# Swapping antibody residues against a PrtN family protein

A loop arginine stands out on this target, a pyocin activator PrtN family protein from Roseobacteraceae. In the starting model of an antibody Fv bound to it, the light chain packed against that arginine and hydrogen-bonded to it through backbone atoms. All structures and changes in binding described here came from computer prediction, not from experiments.

Target: MQTIFMLMGRYDARVMVPLEAVRQDFFPELSLNLLKTKTDSGEIPLVVTRLGSSQKSGRMVHVKDLADFLDEQVKKARTEARRKAA

Starting Fv: VH: QVQLQQSAAELARPGASVKMSCKASGYTFTKYDIHWIKQRPGQGLEWIGYIVSASGDAEYNQKFRDKTTLTADKSSSTAYMQLSSLTSEDSAVYYCARNSWFDGGRFYWGQGTLVTVSA VL: QAVVTQESALTTSPGETVTLTCRSSTGAITTFNWANWVQEKPDHLFTGLIGGTSNRFPGVPARFSGSLIGDKAALTITGAQTEDEAIYFCALYLFDEWVFGGGTKLTVL

Predicted starting complex, target first:
């Protein structure tokens, strides 16, 4: 089962979700402003978008980019686990 | 079921401070933020801000930054709001609410705490 | 600062269809503003009705529906009942914050 399909199930088939929704699910220990800072700096390599030239909707995340981010975190964890076992 | 039980009504003098509480039950407190909302008689709702229950970090509406302090106690599953330097404009009902994007952005409301500021 | 505007009061009768609207000072409301509708009944009882523009929360009667009409979010009550007399608030997600409207007092006579 691809990660993106599971995320679309969670987010009611929406392909763009607020950064706040992602924060609640995956970064519940961070405030929204702290998550903004960490994603802007690249410390958290999650791709964040603003729709159009307006900031009316705030910061949004495409669920494909979220899926890629989550898959990359798993890949990094698997690599580290293999290194420790070697 | 989600329940937010708020502390009793407060009567205070101008210039004083009050601290109210919001005790959560029916869910994992550290998983969800607690929002605070002000309702003055005959006026709409004003969003004050929220506290991140897991970390104690708070985010504030700029109007309320110098008026309010939000805190949380994970061991008692309780969020607190302190109002300082009270004026008659602070007389209102104050609600805590849990917001959940998983439920479409749904707010789960406490019953409110009435604050009355009188000379 | 964004302002969310609602009708201050509306009157309807049992069995009639009434529509409450919600407008943003920042422009047209879209599904990305996640419009929410909340009912307040006496003694400060708040009940969520609609989230994400049109999604009815569990336990909410089917006569309540949410939509976008033009640039506005709308709550429609099809076949209003006397127990629907209440204050209705909309909330919009704007600029990474929730912004509440002033509320509409609905009278059912």
């Amino acid at each position: 089962m691809q990660t993106i399909f599971m995320l679309m199930g969670r987010y009611d088939a929406r392909v763009m979700v607020p950064l706040e929704a992602v924060r609640q699910d995956f970064f519940p220990e961070l405030s929204l402003n702290l998550l903004k800072t960490k994603t802007d700096s690249g410390e958290i390599p999650l791709v964040v978008t603003r729709l159009g030239s307006s900031q009316k909707s705030g910061r949004m995340v495409h669920v494909k980019d979220l899926a890629d981010f989550l898959d990359e975190q798993v890949k990094k964890a698997r690599t580290e686990a293999r290194r420790k076992a070697a | 079921q989600v329940q937010l039980q708020q502390s009793a009504a407060e009567l205070a003098r101008p210039g004083a401070s009050v601290k109210m509480s919001c005790k959560a039950s029916g869910y994992t407190f550290t998983k969800y933020d607690i929002h605070w909302i002000k309702q003055r008689p005959g006026q709409g709702l004003e969003w004050i801000g929220y506290i991140v229950s897991a970390s104690g970090d708070a985010e504030y509406n700029q109007k309320f930054r110098d008026k309010t302090t939000l805190t949380a106690d994970k061991s008692s599953s309780t969020a607190y709001m302190q109002l300082s330097s009270l004026t008659s404009e602070d007389s209102a009902v104050y609600y805590c609410a849990r917001n959940s994007w998983f439920d479409g952005g749904r707010f789960y409301w406490g019953q409110g705490t009435l604050v009355t500021v009188s000379a | 600062q964004a302002v969310v505007t609602q009708e201050s009061a509306l009157t309807t009768s049992p069995g009639e269809t009434v529509t409450l609207t919600c407008r943003s000072s920042t422009g047209a409301i879209t599904t990305f503003n996640w419009a929410n509708w909340v009912q307040e009944k006496p003694d400060h009882l708040f009940t969520g009705l609609i989230g994400g523009t049109s999604n009815r929360f569990p336990g909410v009667p089917a006569r309540f529906s949410g939509s976008l009409i033009g640039d506005k979010a709308a709550l429609t009550i099809t076949g209003a009942q006397t127990e629907d007399e209440a204050i209705y608030f909309c909330a919009l997600y704007l600029f990474d914050e929730w912004v509440f409207g002033g509320g509409t007092k609905l009278t059912v006579l």

H: and L: mark the antibody's heavy and light chains, and unprefixed residues, such as that arginine, R14, belong to the target. Numbering is sequential along each chain. Each mutant was compared with the parent sequence, meaning the best design up to that point.

## L:F32->L and L:G52->P

With L:F32->L and L:G52->P, the Fv was a much poorer predicted binder and had no reliable pose. L:F32 in CDR-L1 had rested on a hydrophobic patch of M16, L51 and M60, which leucine may cover less well. L:G52 in CDR-L2 had made a backbone hydrogen bond to R14, and proline could distort that backbone. Either swap might have been responsible.

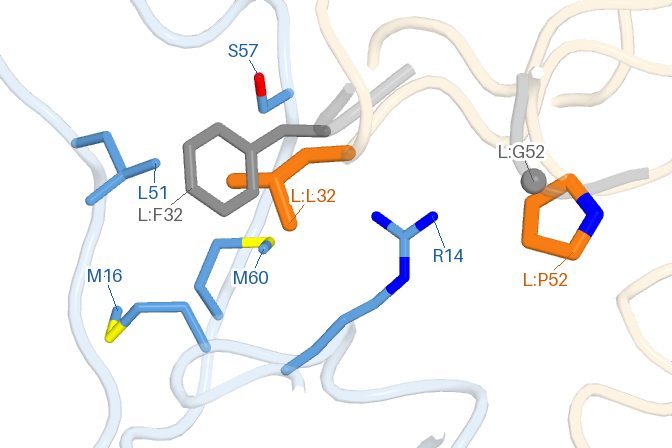
L:F32->L and L:G52->P laid onto the parent's pose near R14, M16, L51 and M60, with old side chains gray, new ones orange and target residues blue. Dashes in these pictures mark polar contacts in a single prediction; some don't hold up in repeat predictions, and the text doesn't count them.

## H:D33->S, H:D103->S and L:F95->D

H:D33->S, H:D103->S and L:F95->D gave a better predicted binder, which became the parent sequence. H:D33 in CDR-H1 had formed a salt bridge with R23 but sat close to the like-charged E20. Serine hydrogen-bonded to R23 without that repulsion, a plausible source of the gain, though it was never tested alone.

H:103 had no steady contact before or after. In CDR-L3, L:D95 still packed on K56 but lost the phenylalanine's Q55 contact and its backbone hydrogen bond with K56.

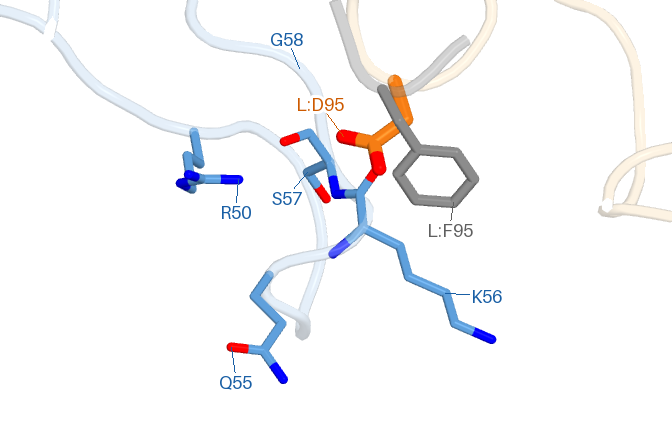
L:F95->D beside Q55, K56 and S57.

## H:W101->F and L:D95->F

The mutant with H:W101->F and L:D95->F was about as good a predicted binder as the parent, which was retained. H:W101 in CDR-H3 had lain across P18, E20, A21 and Q24. The smaller ring lost Q24, including a backbone hydrogen bond, but kept the rest, while L:F95 regained Q55. Either ring seemed to serve at H:101, unless the swaps offset each other.

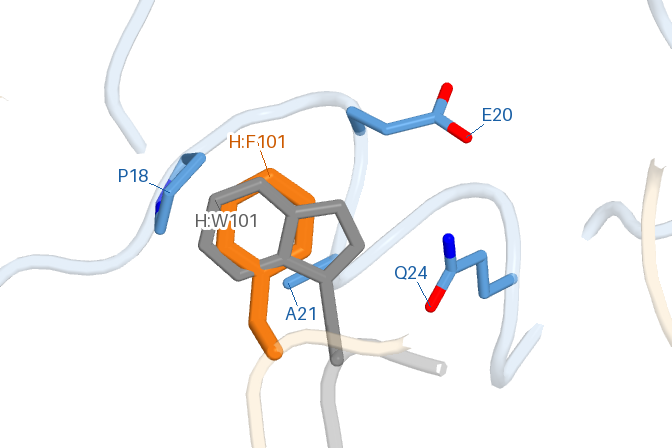
H:W101->F against P18, E20, A21 and Q24.

## H:D57->E, L:G52->N and L:Y93->R

Combining H:D57->E, L:G52->N and L:Y93->R made a far poorer predicted binder, which could not be placed confidently. H:D57 in CDR-H2 had packed on S31, and L:Y93 in CDR-L3 had only grazed P18, E20 and L32. L:G52 was replaced again, so its spot beside R14 may need glycine's small size or flexibility, though the other swaps cloud that reading.

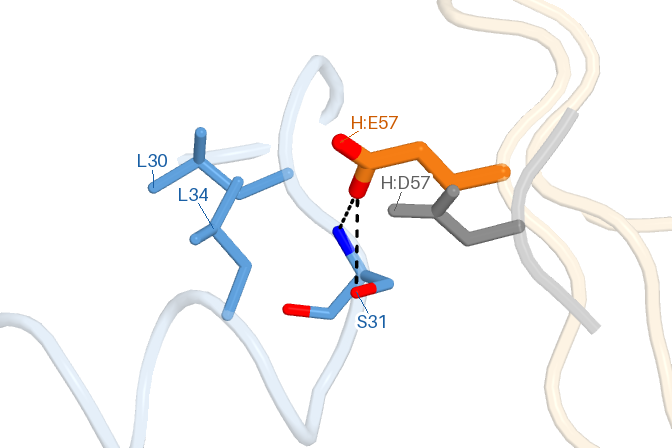
H:D57->E near L30, S31 and L34.

## H:E59->K and L:F32->W

H:E59->K plus L:F32->W was a much poorer predicted binder, with no dependable pose. H:E59 in CDR-H2 had hydrogen-bonded to both the side chain and backbone of N33, and lysine cannot accept hydrogen bonds as a carboxylate does. Tryptophan may also have fitted the M16 patch less well than phenylalanine.

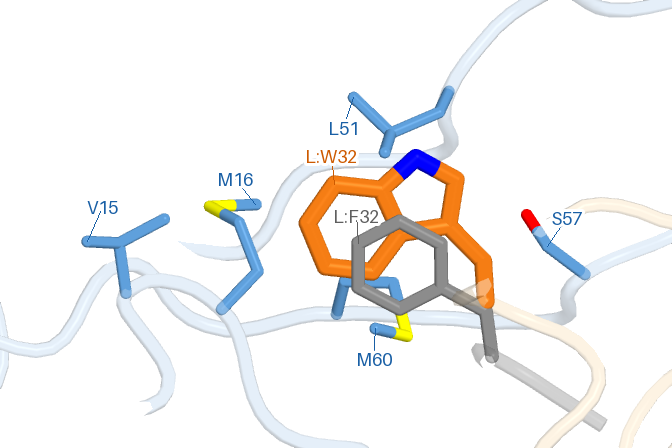
L:F32->W beside M16, L51 and M60.

## H:S103->R and L:D95->F

After H:S103->R and L:D95->F, the Fv was neither a better nor a poorer predicted binder, and the parent stayed. The arginine only brushed R10 and D12, where serine had made no steady contact. L:F95 packed on S57 as well as K56. H:Y50 gained a hydrogen bond to E20, while H:W101 lost its bond to Q24. Both swapped positions appeared tolerant, which again hints that H:D33->S drove the earlier gain.

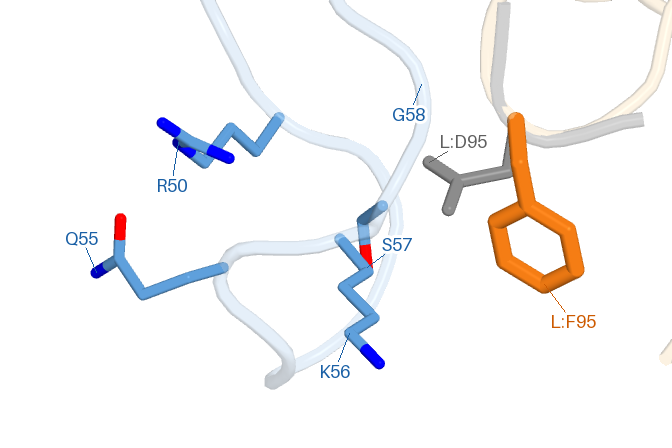
L:D95->F beside Q55, K56 and S57.

## L:F32->L and L:D96->Y

Pairing L:F32->L with L:D96->Y produced a far poorer predicted binder whose placement was uncertain. L:D96 in CDR-L3 had formed a salt bridge with K36, hydrogen-bonded to the R59 backbone and packed on L32 and G58. Tyrosine removed the charge and added bulk. However, L:F32->L had already appeared in a much poorer mutant, so it may share the blame.

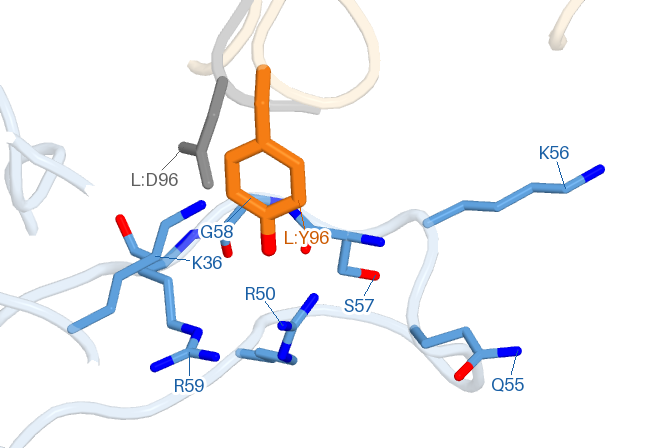
L:D96->Y laid onto the parent's pose near K36, G58 and R59.

## H:Y50->W, L:W34->E and L:G52->Q

The H:Y50->W, L:W34->E and L:G52->Q mutant was a much poorer predicted binder and lacked a trustworthy pose. L:W34 in CDR-L1 had packed on R14 and P18, and a flat indole suits both arginine and proline. Glutamate offered an opposite charge to R14 but no such surface. The loss of L:G52 could also explain the drop, as could extra bulk at H:Y50, which had lightly touched E20 and L32.

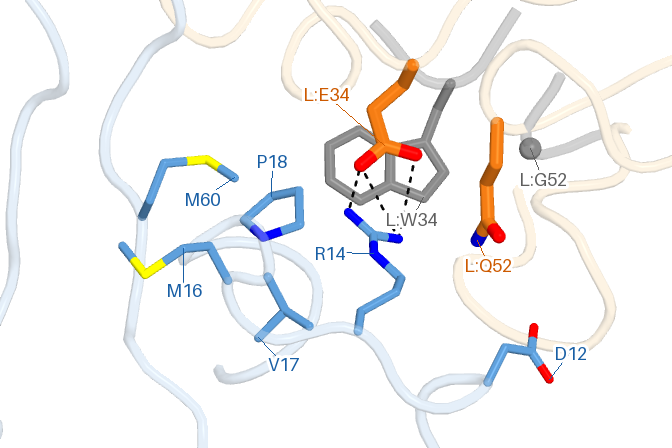
L:W34->E and L:G52->Q near D12, R14, M16 and P18.

## H:Y50->Q, H:F102->L and L:W34->L

Together, H:Y50->Q, H:F102->L and L:W34->L made a poorer predicted binder. L:L34 only skimmed R14 and P18, where tryptophan had packed, which may account for the decline. In CDR-H3, H:L102 packed on R10 as phenylalanine had, and H:Q50 stayed marginal, near E20 and R23. Elsewhere, H:E59 lost its hydrogen bond to the N33 side chain, and H:K31 came close to the like-charged R10.

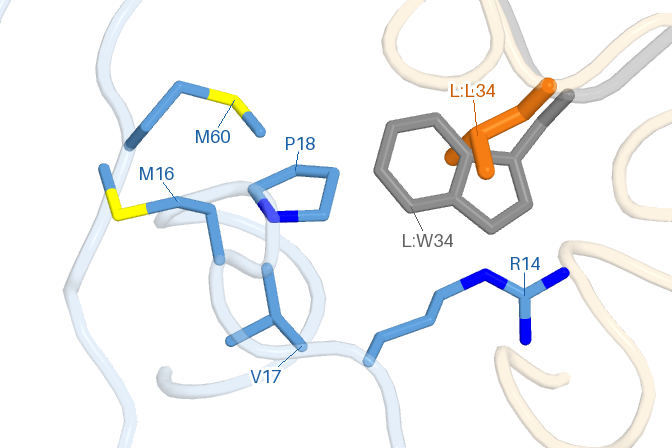
L:W34->L beside R14, M16 and P18.

## L:Y93->K and L:D95->A

L:Y93->K with L:D95->A was a far poorer predicted binder, and no convincing pose emerged. L:D95 had packed on K56, but that position had already tolerated phenylalanine, so suspicion falls more on L:Y93. Its faint contacts with P18, E20 and L32 do not explain such a drop. The ring may instead support the antibody's own loops.

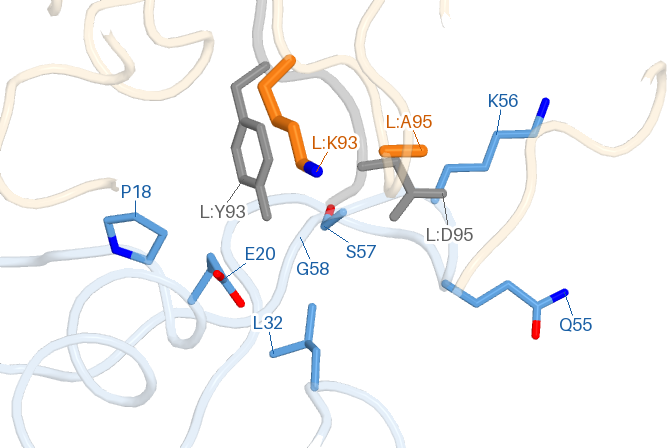
L:Y93->K and L:D95->A laid onto the parent's pose near P18, E20, L32 and K56.

## H:E59->W and L:T31->W

Introducing H:E59->W and L:T31->W left a much poorer predicted binder. H:W59 still packed on N33 but made none of glutamate's hydrogen bonds, while L:W31 in CDR-L1 touched R14 as faintly as threonine had. Packing of H:V52 on S31 and L:D96 on G58 also disappeared. Taken with the lysine mutant, this suggests that N33 favors a hydrogen-bond acceptor.

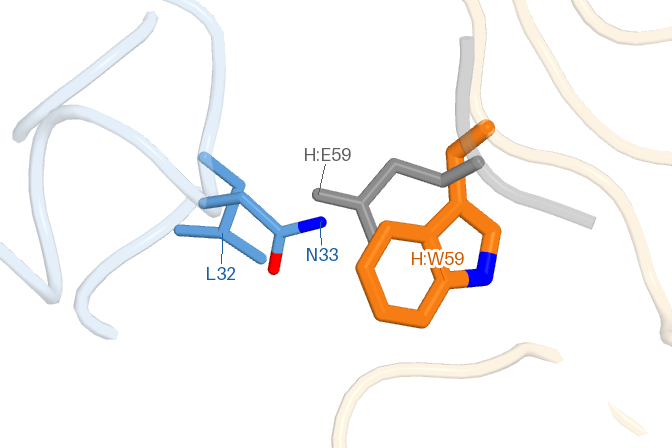
H:E59->W next to L32 and N33.

## H:S33->G, H:V52->M and L:W34->Y

A far poorer predicted binder came from H:S33->G, H:V52->M and L:W34->Y, with no settled pose. Glycine removed the hydroxyl that had bonded to R23, and methionine lengthened a CDR-H2 side chain that had packed on S31. Tyrosine kept a ring at L:34 but may not span R14 and P18 as tryptophan did. These effects could not be separated.

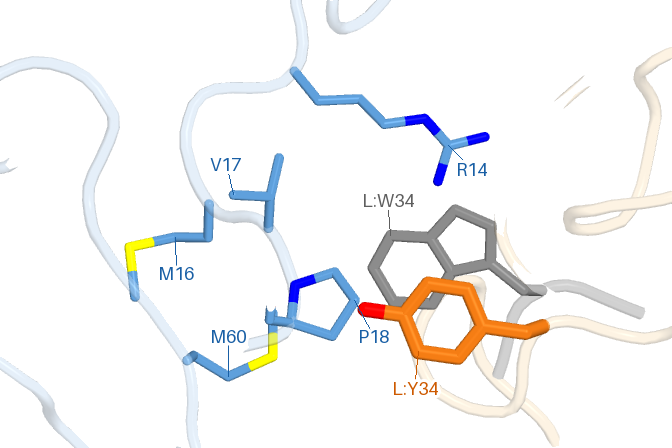
L:W34->Y laid onto the parent's pose near R14, M16 and P18.

## H:W101->M, L:W34->A and L:D96->W

With H:W101->M, L:W34->A and L:D96->W, the Fv was a much poorer predicted binder that could not be positioned reliably. Both tryptophans that had packed on P18 were gone, along with the charge that had paired with K36. Any of these losses might have been enough, so the mutant said little about methionine at H:101.

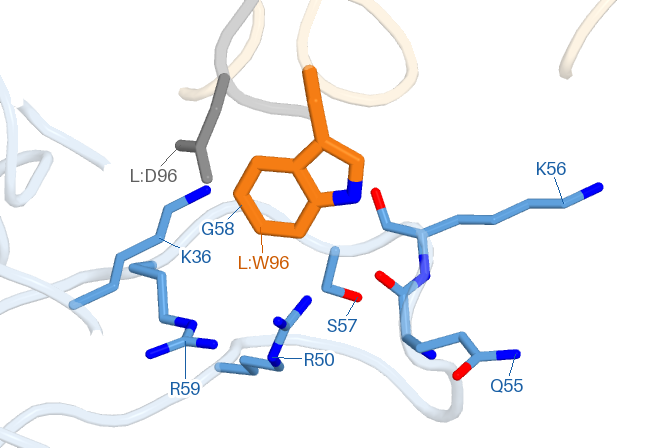
L:D96->W laid onto the parent's pose near K36, G58 and R59.

## H:Y50->F and H:S55->D

H:Y50->F and H:S55->D yielded a far poorer predicted binder without a credible pose. Both CDR-H2 residues had made only light contact in the parent. Still, H:S55 lay next to E29, so aspartate there probably brought like charges together. Phenylalanine also lacks the hydroxyl of H:Y50, a residue that had hydrogen-bonded to the L32 backbone in the starting model.

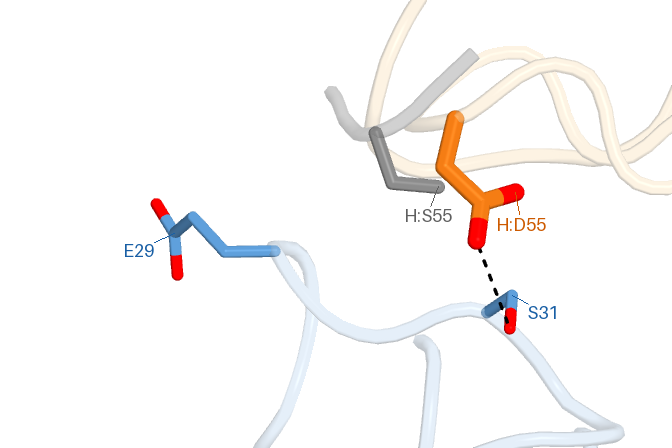
H:S55->D near E29 and S31.

## L:N55->D and L:Y93->V

The mutant carrying L:N55->D and L:Y93->V was a much poorer predicted binder, and its pose was unresolved. L:N55 in CDR-L2 had hydrogen-bonded to D12, so the swap replaced a donor with a likely repulsive charge. Valine at L:93 was uncharged, unlike the arginine and lysine tried earlier. If that position mattered, loss of the tyrosine was the common factor.

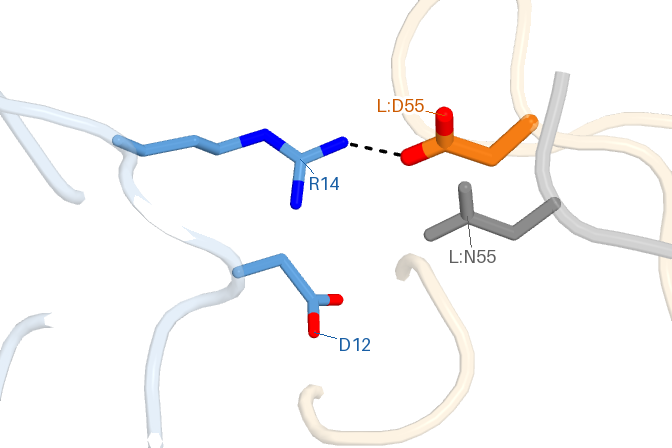
L:N55->D beside D12 and R14.

## H:N99->Q and H:F102->Q

The swaps H:N99->Q and H:F102->Q made a better predicted binder, and both were carried into the parent sequence. In CDR-H3, H:Q102 kept phenylalanine's packing on R10 and added a hydrogen bond, as an amide oxygen can with arginine. H:Q99 kept the backbone hydrogen bond to Q24.

Elsewhere, H:Y32 packed on Q24, H:S55 bonded to the E29 backbone and H:E59 packed on S31. The new R10 bond is a likely contributor, but neither swap was isolated.

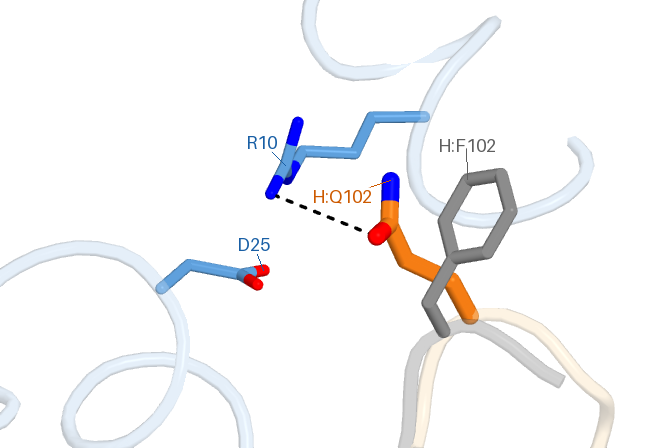
H:F102->Q near R10 and D25.

## H:A54->L, L:T26->S and L:Y93->Q

Adding H:A54->L, L:T26->S and L:Y93->Q resulted in a far poorer predicted binder. In CDR-H2, H:L54 reached P28 as well as alanine's partner E29, but H:V52 lost L30 and S31, and H:Y50 lost its bond to the L32 backbone. The bulkier residue may have shifted the loop.

L:T26 in CDR-L1 had packed on Q55 and L:Y93 on P18, whereas their replacements only grazed K56. A new salt bridge between L:D95 and R50 did not compensate.

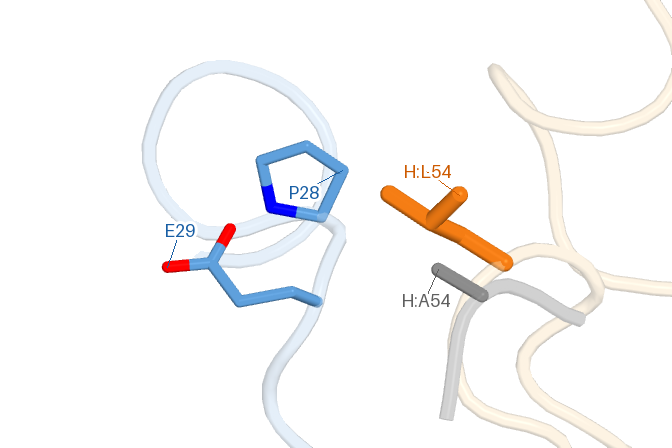
H:A54->L beside P28 and E29.

## H:A54->L, H:Q99->S and L:L94->I

H:A54->L, H:Q99->S and L:L94->I also made a much poorer predicted binder. H:L54 again added P28, H:S99 kept the backbone bond to Q24, and L:94 in CDR-L3 traded a faint Q55 contact for one with K56. However, H:W101 stopped packing on Q24, and the hydrogen bonds from H:Q102 to R10 and L:T31 to R14 vanished. H:A54->L, shared with the previous mutant, is a suspect, although the lost contacts differed.

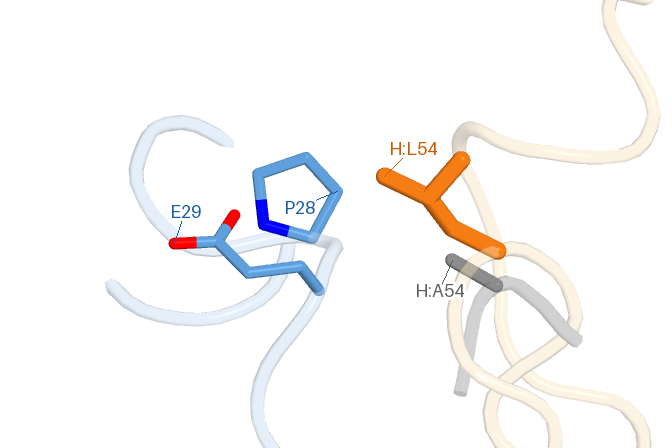
H:A54->L with P28 and E29.

## The resulting sequence

The best design carried H:D33->S, H:N99->Q, H:F102->Q, H:D103->S and L:F95->D. It was a far better predicted binder than the starting Fv, with a moderately confident modelled interface.

Final Fv: VH: QVQLQQSAAELARPGASVKMSCKASGYTFTKYSIHWIKQRPGQGLEWIGYIVSASGDAEYNQKFRDKTTLTADKSSSTAYMQLSSLTSEDSAVYYCARQSWQSGGRFYWGQGTLVTVSA VL: QAVVTQESALTTSPGETVTLTCRSSTGAITTFNWANWVQEKPDHLFTGLIGGTSNRFPGVPARFSGSLIGDKAALTITGAQTEDEAIYFCALYLDDEWVFGGGTKLTVL

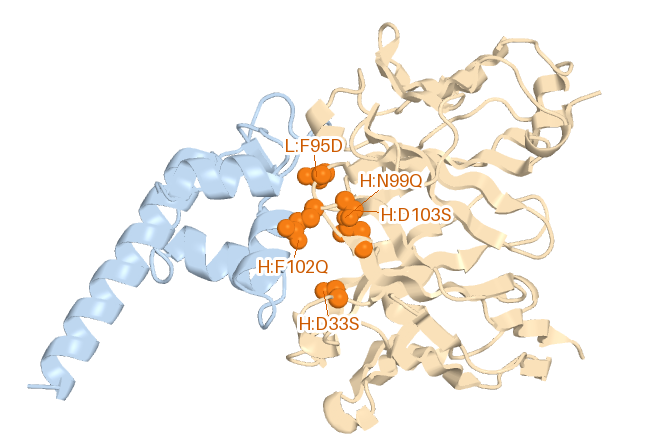
The final complex, with the target pale blue, the binder pale orange and side chains that differ from the start as orange spheres.

## What this target wants

Every mutant combined swaps, so preferences at single positions remain inferences. The predictions favored aromatic side chains over the target's strand residues: L:F32 on M16, L51 and M60, L:W34 on R14 and P18, and L:Y93 by P18. H:101, across P18 and the adjoining helix, accepted tryptophan or phenylalanine.

Where charges were mixed or positive, the predictions favored neutral hydrogen-bonding partners, with H:S33 between E20 and R23 and H:Q102 at R10. Acids suited H:59, facing N33, and L:96, facing K36 and the R59 backbone. Glycine at L:52 and alanine at H:54 looked best left small, and H:Y50 best left with its hydroxyl. H:103 and L:95 offered the most apparent freedom.

The predictions argued against acids beside D12, E20 or E29, against changing the light-chain aromatics, and against trading a hydrogen bond or salt bridge for bulk.